# Nanobody variants against a putative pterin-4-alpha-carbinolamine dehydratase

The target was a putative pterin-4-alpha-carbinolamine dehydratase from Actinomycetes.

Target sequence: MSEKLTDQQVLDAGLTGWATHDDALHVRFDTGDFAKALALVDAIGAVAEELNHHPDLELGWGRVEVHLTSHDVGGITGRDLTLARRIDELATEAGVRASP

Starting nanobody (VHH), numbered sequentially along the chain: QVQLQESGGGLVQAGGSLRLSCTTSGRTDIIEVESWFRQAPGEEREFVGAISVSGGSTYYADSVKGRFTISRDNAKNTFYLQMNSLKTEDTAVYYCAAGYLEFARRAEDYFYWGQGTQVTVSS

Backbone model:
Amino acid sequence: MSEKLTDQQVLDAGLTGWATHDDALHVRFDTGDFAKALALVDAIGAVAEELNHHPDLELGWGRVEVHLTSHDVGGITGRDLTLARRIDELATEAGVRASP
Amino acid sequence: QVQLQESGGGLVQAGGSLRLSCTTSGRTDIIEVESWFRQAPGEEREFVGAISVSGGSTYYADSVKGRFTISRDNAKNTFYLQMNSLKTEDTAVYYCAAGYLEFARRAEDYFYWGQGTQVTVSS
């Protein structure tokens, strides 16, 4: 079981585009249409299954919102950072950017 | 922050053995997995094997399974790669790495890296 990270450790991970609040990581991706949003969600789901660590996802027309936290410790752990980097990779491959 | 430093690289004849060491320092309490990767010239880093910090479970790439063994010494904050029955195709720069997920196999899943140590296997 991973230990909860400090705010500084989360910042040091360099997850540009992700916001930290409410003991969780948050990001929004603007995908431009629903088909790209759905494809991104499917890809995120496959990675979550591979890593056995799962996000909360919100899918809408042209957007995907992602929320990451580790419920067993009530905060952000290295598991959340790892999944966030994999999600950034998927977004980059899909040609989507994080929205501020 | 976590810092890693490899040692033990060198020249060895095919069929021989070599042991690499990786010393870890800093906030090691957040690390769940320690691993070895290697990179031959012109290639991407390739996963070699890993050890779970908490459980001591090991897993290896198929290309090295049965020949390489990873172990850990908690008292010294050091983990090792024992390489036996070396082949010329094992020639590479070897890197130690540390991350947060026990089953991580991709280089991109690792957050902390050593600078690398050269292993050359001659025929």

Effects on binding were assessed in silico, so all structures and outcomes were computed rather than measured.

## CDR3 and the target helices

The first candidate carried Glu108Ile in CDR3. The glutamate had no assignable contacts, because the starting nanobody could not be placed reliably on the target. The model indicated that the mutation greatly strengthened the interface. Ile108 lay against target Arg85 and Glu89, with a backbone hydrogen bond to Arg85. It probably supplied nonpolar packing while removing a negative charge near Glu89. This candidate became the parent, the best design so far and the basis for further mutation.

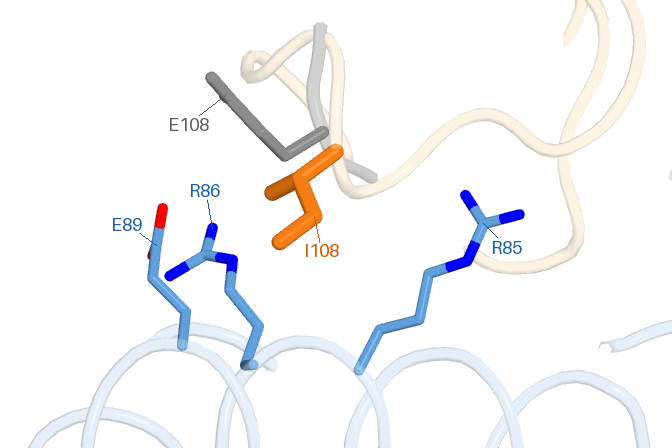
Glu108Ile is shown beside target Arg85, Arg86 and Glu89, with the old side chain gray, the new one orange and target residues blue. Here and below, any dashes link polar atoms that lie close in one sampled model; the text goes by what most predictions agree on, which may be fewer bonds.

Leu101Ala shortened a CDR3 side chain that touched target Leu51, Arg79 and Thr82. On its introduction, predicted binding held about steady, and the parent was retained. Ala101 kept only the Thr82 contact, while binder Phe103 reached target Asn52. The full leucine therefore appeared dispensable.

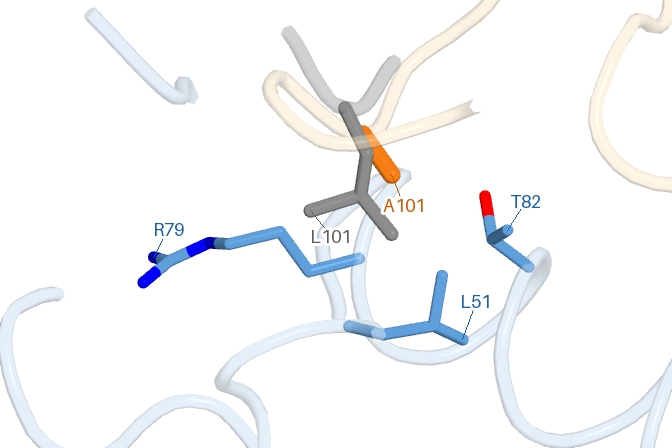
Leu101Ala is shown with target Leu51, Arg79 and Thr82.

## Acidic and nonpolar side chains of CDR1 and CDR3

Asp29Gly in CDR1 was combined with Phe103Gly in CDR3. Asp29 sat near the similarly charged target Glu3, whereas Phe103 had no consistent partner. The computed effect was favorable for binding, and both mutations were carried forward. Gly29 only grazed Glu3, and Gly103 remained unengaged. Binder Tyr100 gained target Leu81, while binder Leu101 and Arg106 lost their packing against Arg79 and Arg86, respectively. Relief of charge repulsion may have helped, but neither mutation was tested alone.

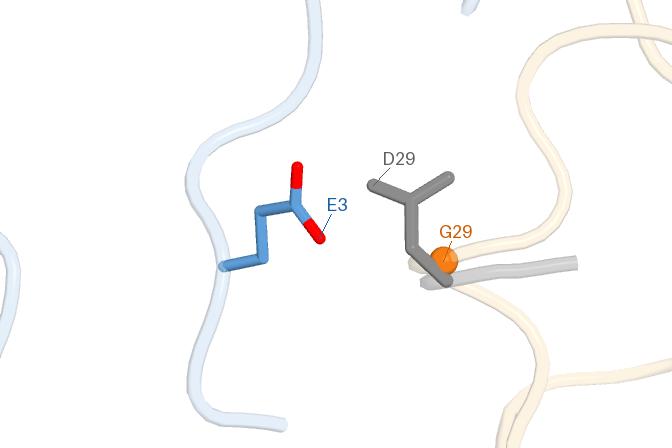
Asp29Gly is shown with target Glu3.

Asp109Asn neutralized a CDR3 residue that formed a salt bridge with target Arg86. It left the modelled hold on the target far looser than the parent's, and no reliable pose emerged. Because asparagine nearly matches aspartate in size, the missing charge was the likely cause.

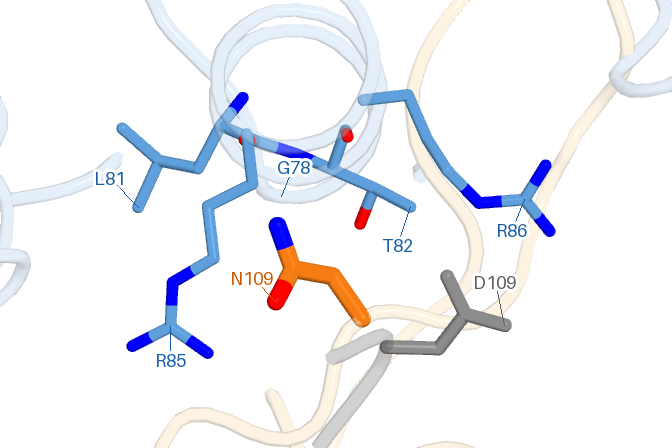
Asp109Asn is overlaid on the parent's pose near target Thr82, Arg85 and Arg86.

Tyr100Phe and Tyr110Gly were made together in CDR3. Tyr100 rested on target Gly78 and Leu81, and the Tyr110 backbone hydrogen-bonded to target Arg85. According to the model, the pair greatly weakened the interface, and the binder's placement became uncertain. Either the lost hydroxyl at 100 or a more flexible backbone at 110 could have been responsible.

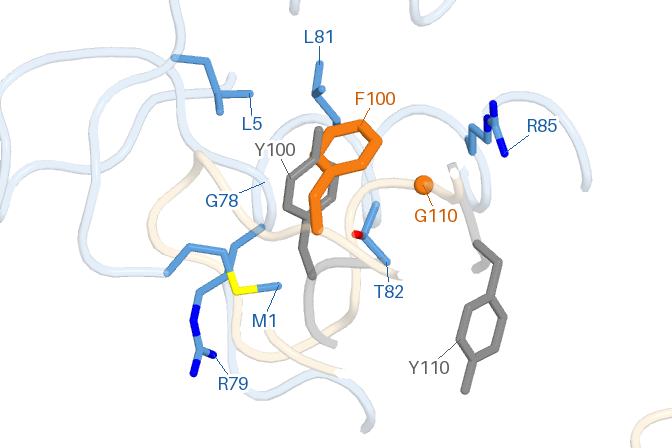
Tyr100Phe and Tyr110Gly are overlaid on the parent's pose near target Gly78, Leu81 and Arg85.

Leu101Gly removed a side chain that now touched target Leu51 and Thr82. With this mutation, looser binding was predicted. Gly101 made no lasting contact, although binder Ile30 reached target Gln9 and binder Glu32 hydrogen-bonded to target Ser2. Since alanine had been tolerated in the previous parent, a methyl group may have sufficed to meet Thr82 or restrain the loop.

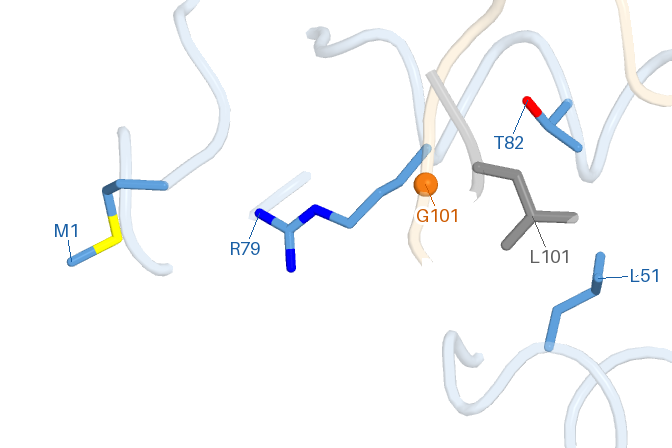
Leu101Gly is shown with target Met1, Leu51, Arg79 and Thr82.

## The surface around target Leu81 and Arg85

The next candidate paired Glu32Ile in CDR1 with Phe111Leu in CDR3. Glu32 brushed target Met1 and Ser2, while Phe111 nestled against the target's helical residues Ala13, Leu81, Thr82 and Arg85. The predicted effect was strongly unfavorable for binding. No dependable pose was obtained, so poorer packing at 111 was plausible but could not be separated from the change at 32.

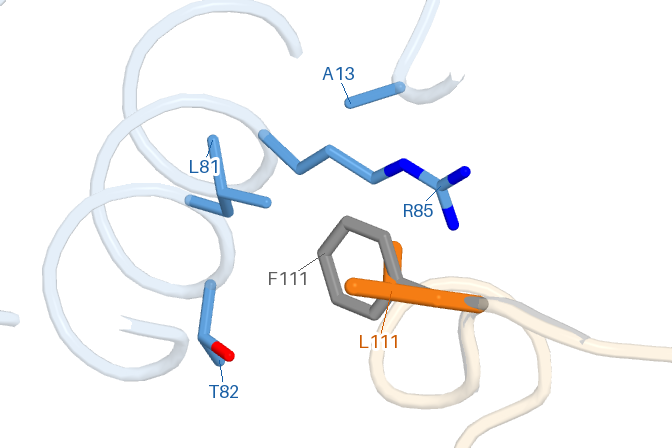
Phe111Leu is overlaid on the parent's pose near target Ala13, Leu81, Thr82 and Arg85.

Phe111Ala, made alone, took the aromatic ring away from that same patch. The computed hold was much looser than the parent's. Ala111 had no persistent contact, and the backbones of binder Ile108 and Tyr110 lost their hydrogen bonds to target Arg85, although binder Leu101 regained target Arg79. The ring seemed both to cover the patch and to position the neighboring backbone.

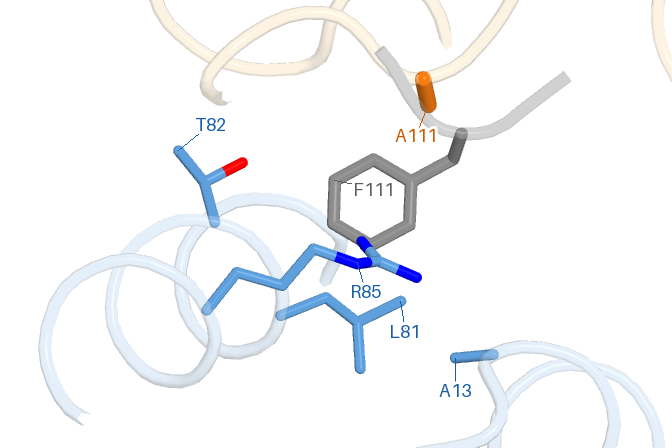
Phe111Ala is shown with target Ala13, Leu81, Thr82 and Arg85.

Tyr100Phe was then combined with Ala107Tyr in CDR3. Tyr100 contacted target Gly78 and Leu81, whereas Ala107 had no regular partner. The model reported a much weaker interface and could not settle on a pose. Both candidates containing Tyr100Phe had now fared badly, suggesting a role for the hydroxyl, though added bulk at 107 could also explain this result.

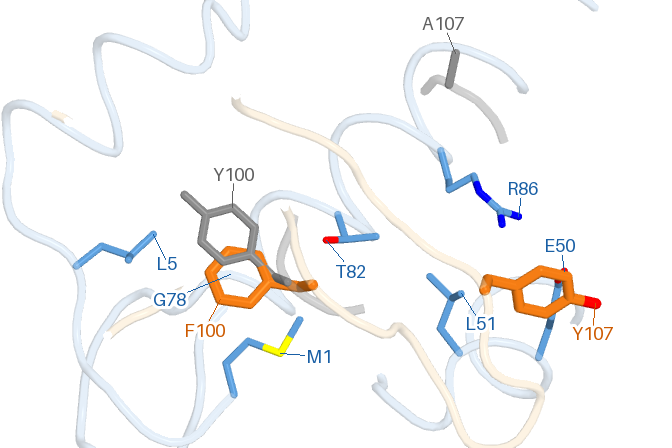
Tyr100Phe and Ala107Tyr are overlaid on the parent's pose near target Leu51, Gly78, Thr82 and Arg86.

Phe111Glu put an acid in place of the ring that lay on target Ala13, Leu81, Thr82 and Arg85. Its introduction gave far looser predicted binding. Glu111 formed a salt bridge with Arg85, binder Glu32 bonded to the target Ser2 backbone, and binder Leu101 touched target Arg79. However, the backbone bonds from binder Ile108 and Tyr110 to Arg85 disappeared again. An ion pair apparently could not replace the ring's packing.

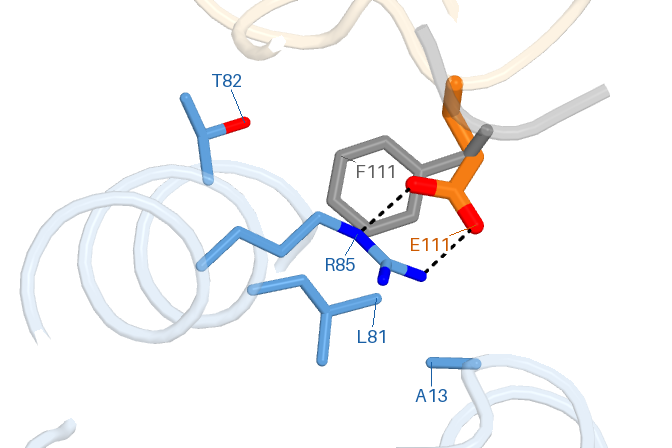
Phe111Glu is shown with target Ala13, Leu81, Thr82 and Arg85.

Tyr110Arg and Phe111Ile altered adjacent residues, the first bonded through its backbone to target Arg85 and the second covering the patch around target Leu81. The modelled effect on binding was highly unfavorable, with no trustworthy placement. Branched isoleucine may have fitted poorly, or the new arginine may have repelled Arg85.

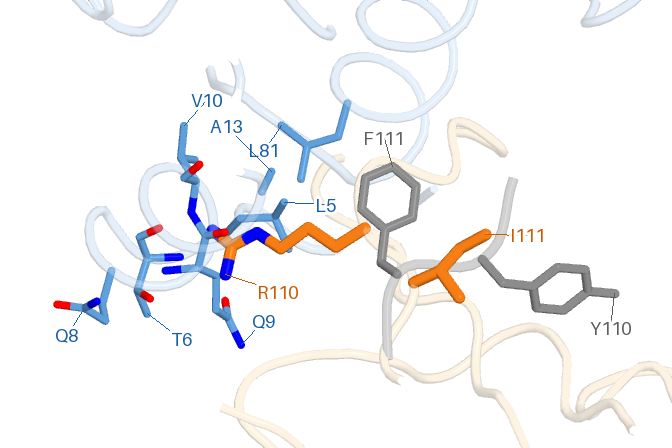
Tyr110Arg and Phe111Ile are overlaid on the parent's pose near target Gln9, Ala13 and Leu81.

Ile108Glu restored the starting residue where isoleucine leaned on target Arg85 and Glu89. It left the predicted grip far looser than the parent's. Glu108 kept the backbone hydrogen bond to Arg85 but lost the packing, which suggested that isoleucine's advantage lay in its uncharged, nonpolar side chain.

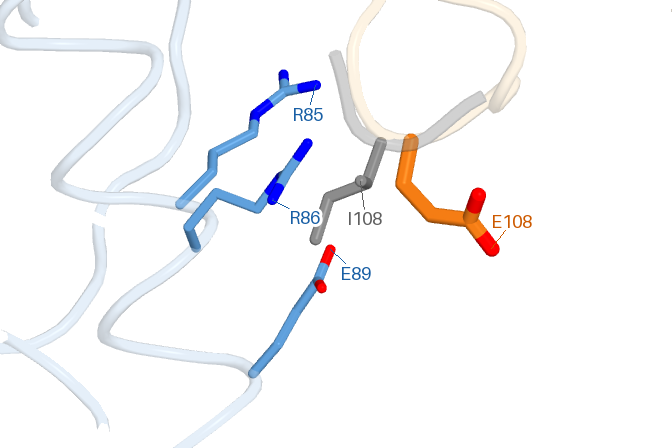
Ile108Glu is shown with target Arg85, Arg86 and Glu89.

## The target's N-terminal region and the adjoining CDR3 site

Ile30Gly removed a CDR1 side chain that lay against target Glu3 and Leu5. The model indicated a stronger interface, and this candidate became the parent. The Gly30 backbone hydrogen-bonded to Glu3, the binder Gln1 backbone bonded to target Asp12, and binder Arg27 settled against target Gln8 and Gln9. A smaller, more flexible residue probably let CDR1 fit more closely along this region.

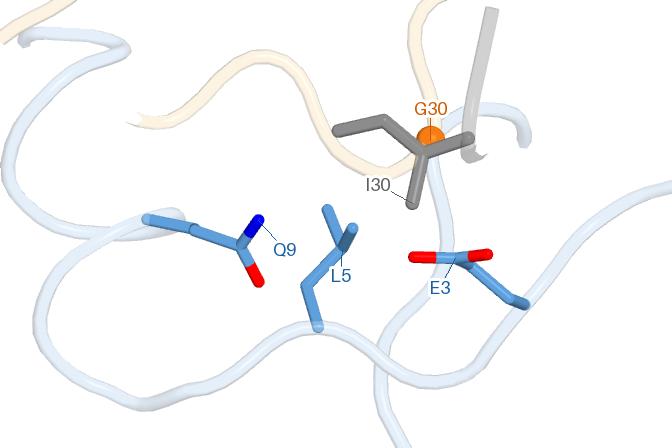
Ile30Gly is shown with target Glu3, Leu5 and Gln9.

Phe111Leu was next examined alone, replacing the ring on target Ala13, Leu81, Thr82 and Arg85. Once it was introduced, computed binding was much looser. Leu111 retained only Leu81. Binder Tyr100 gained target Leu5, but hydrogen bonds from binder Glu32 to target Ser2 and from binder Ile108 to Arg85 were lost. Hydrophobicity seemed insufficient without the ring's breadth.

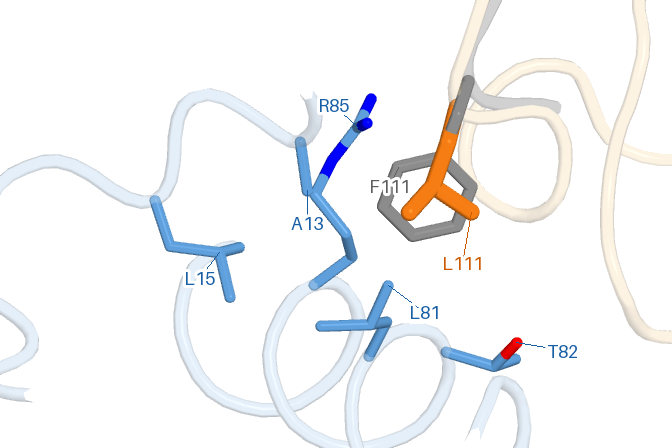
Phe111Leu is shown with target Ala13, Leu15, Leu81, Thr82 and Arg85.

Arg27Asn and Gly30Asn were combined in CDR1. Arg27 touched target Gln8 and Gln9 and formed a salt bridge with Asp12, while the Gly30 backbone bonded to target Glu3. The predicted effect was unfavorable for binding. Asn27 merely skimmed Gln9, whereas Asn30 bonded to the Glu3 backbone and touched target Leu5. Binder Asp109 gained target Thr82, but binder Gln1, Gly29 and Glu32 lost their hydrogen bonds. The missing salt bridge or a less pliable loop could have accounted for the decline.

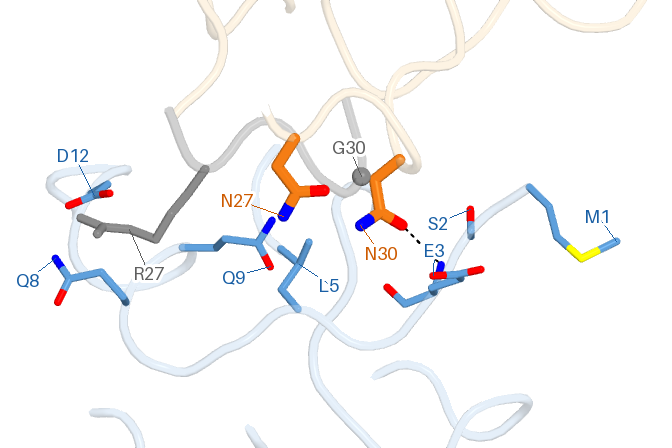
Arg27Asn and Gly30Asn are shown with target Glu3, Leu5, Gln8, Gln9 and Asp12.

Tyr100Glu replaced the ring resting on target Gly78 and Leu81 with an acid. The modelled hold was far looser than the parent's, and the binder shifted. Glu100 kept Gly78 and hydrogen-bonded to target Ser2 but lost Leu81. Among other rearrangements, binder Arg27 left target Gln8 and Gln9 and paired with Glu3. A carboxylate probably suited the nonpolar Leu81 surface poorly.

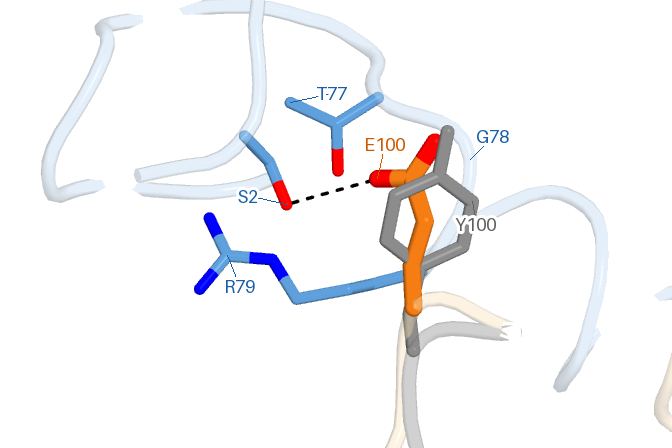
Tyr100Glu is shown near target Ser2, Thr77, Gly78 and Arg79, with the parent overlaid on the new pose.

Ile108Gln was paired with Phe111Leu. In this parent, Ile108 engaged target Arg85 through packing and a backbone bond, and Phe111 covered the adjoining patch. The model predicted a greatly weakened interface and gave no secure pose. Phe111Leu alone had already caused a large decline, so the glutamine's contribution remained unknown.

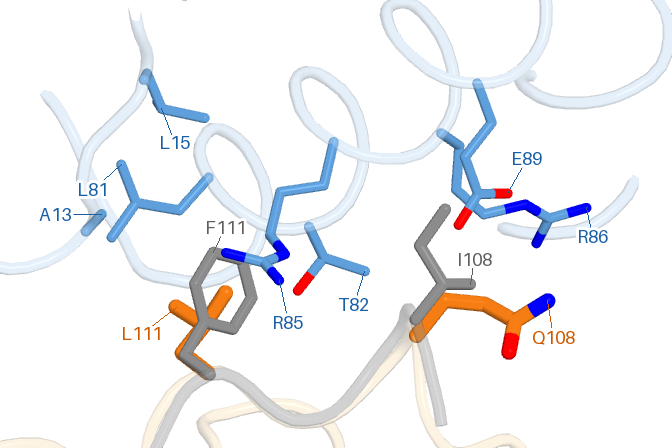
Ile108Gln and Phe111Leu are shown with target Ala13, Leu81, Arg85 and Glu89.

## The whole interface

The best design carried Asp29Gly, Ile30Gly, Phe103Gly and Glu108Ile. It ranked far above the start and had a confidently predicted interface.

Final sequence: QVQLQESGGGLVQAGGSLRLSCTTSGRTGGIEVESWFRQAPGEEREFVGAISVSGGSTYYADSVKGRFTISRDNAKNTFYLQMNSLKTEDTAVYYCAAGYLEGARRAIDYFYWGQGTQVTVSS

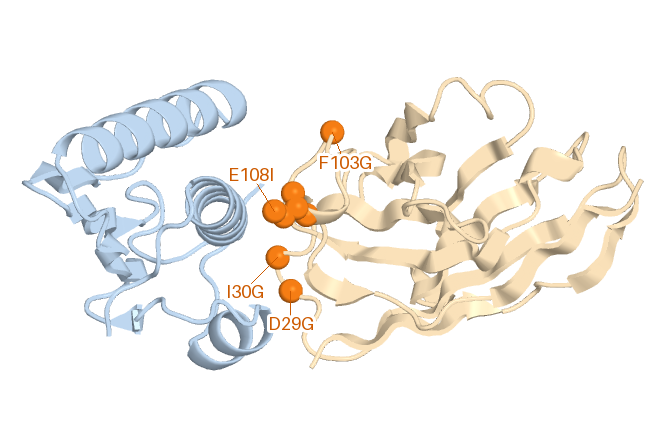
The final complex is shown with the target pale blue, the binder pale orange and side chains that differ from the start as orange spheres.

The predictions favored an interface carried by binder CDR3: phenylalanine at 111 over target Ala13, Leu81, Thr82 and Arg85, nonpolar isoleucine at 108 against Arg85, and negatively charged aspartate at 109 opposite Arg86. They also favored tyrosine at binder position 100, against target Gly78 and Leu81, and at least a methyl group at 101.

In CDR1, they favored glycine at 30, with its backbone bonded to target Glu3. Arginine at 27, facing target Asp12, and glycines at 29 and CDR3 position 103 were supported only by paired mutations. The predictions argued against acids at binder positions 100, 108 and 111, smaller aliphatic residues at 111, glycine at 101 and neutralization of Asp109. New polar contacts did not compensate for lost aromatic packing at 100 or 111.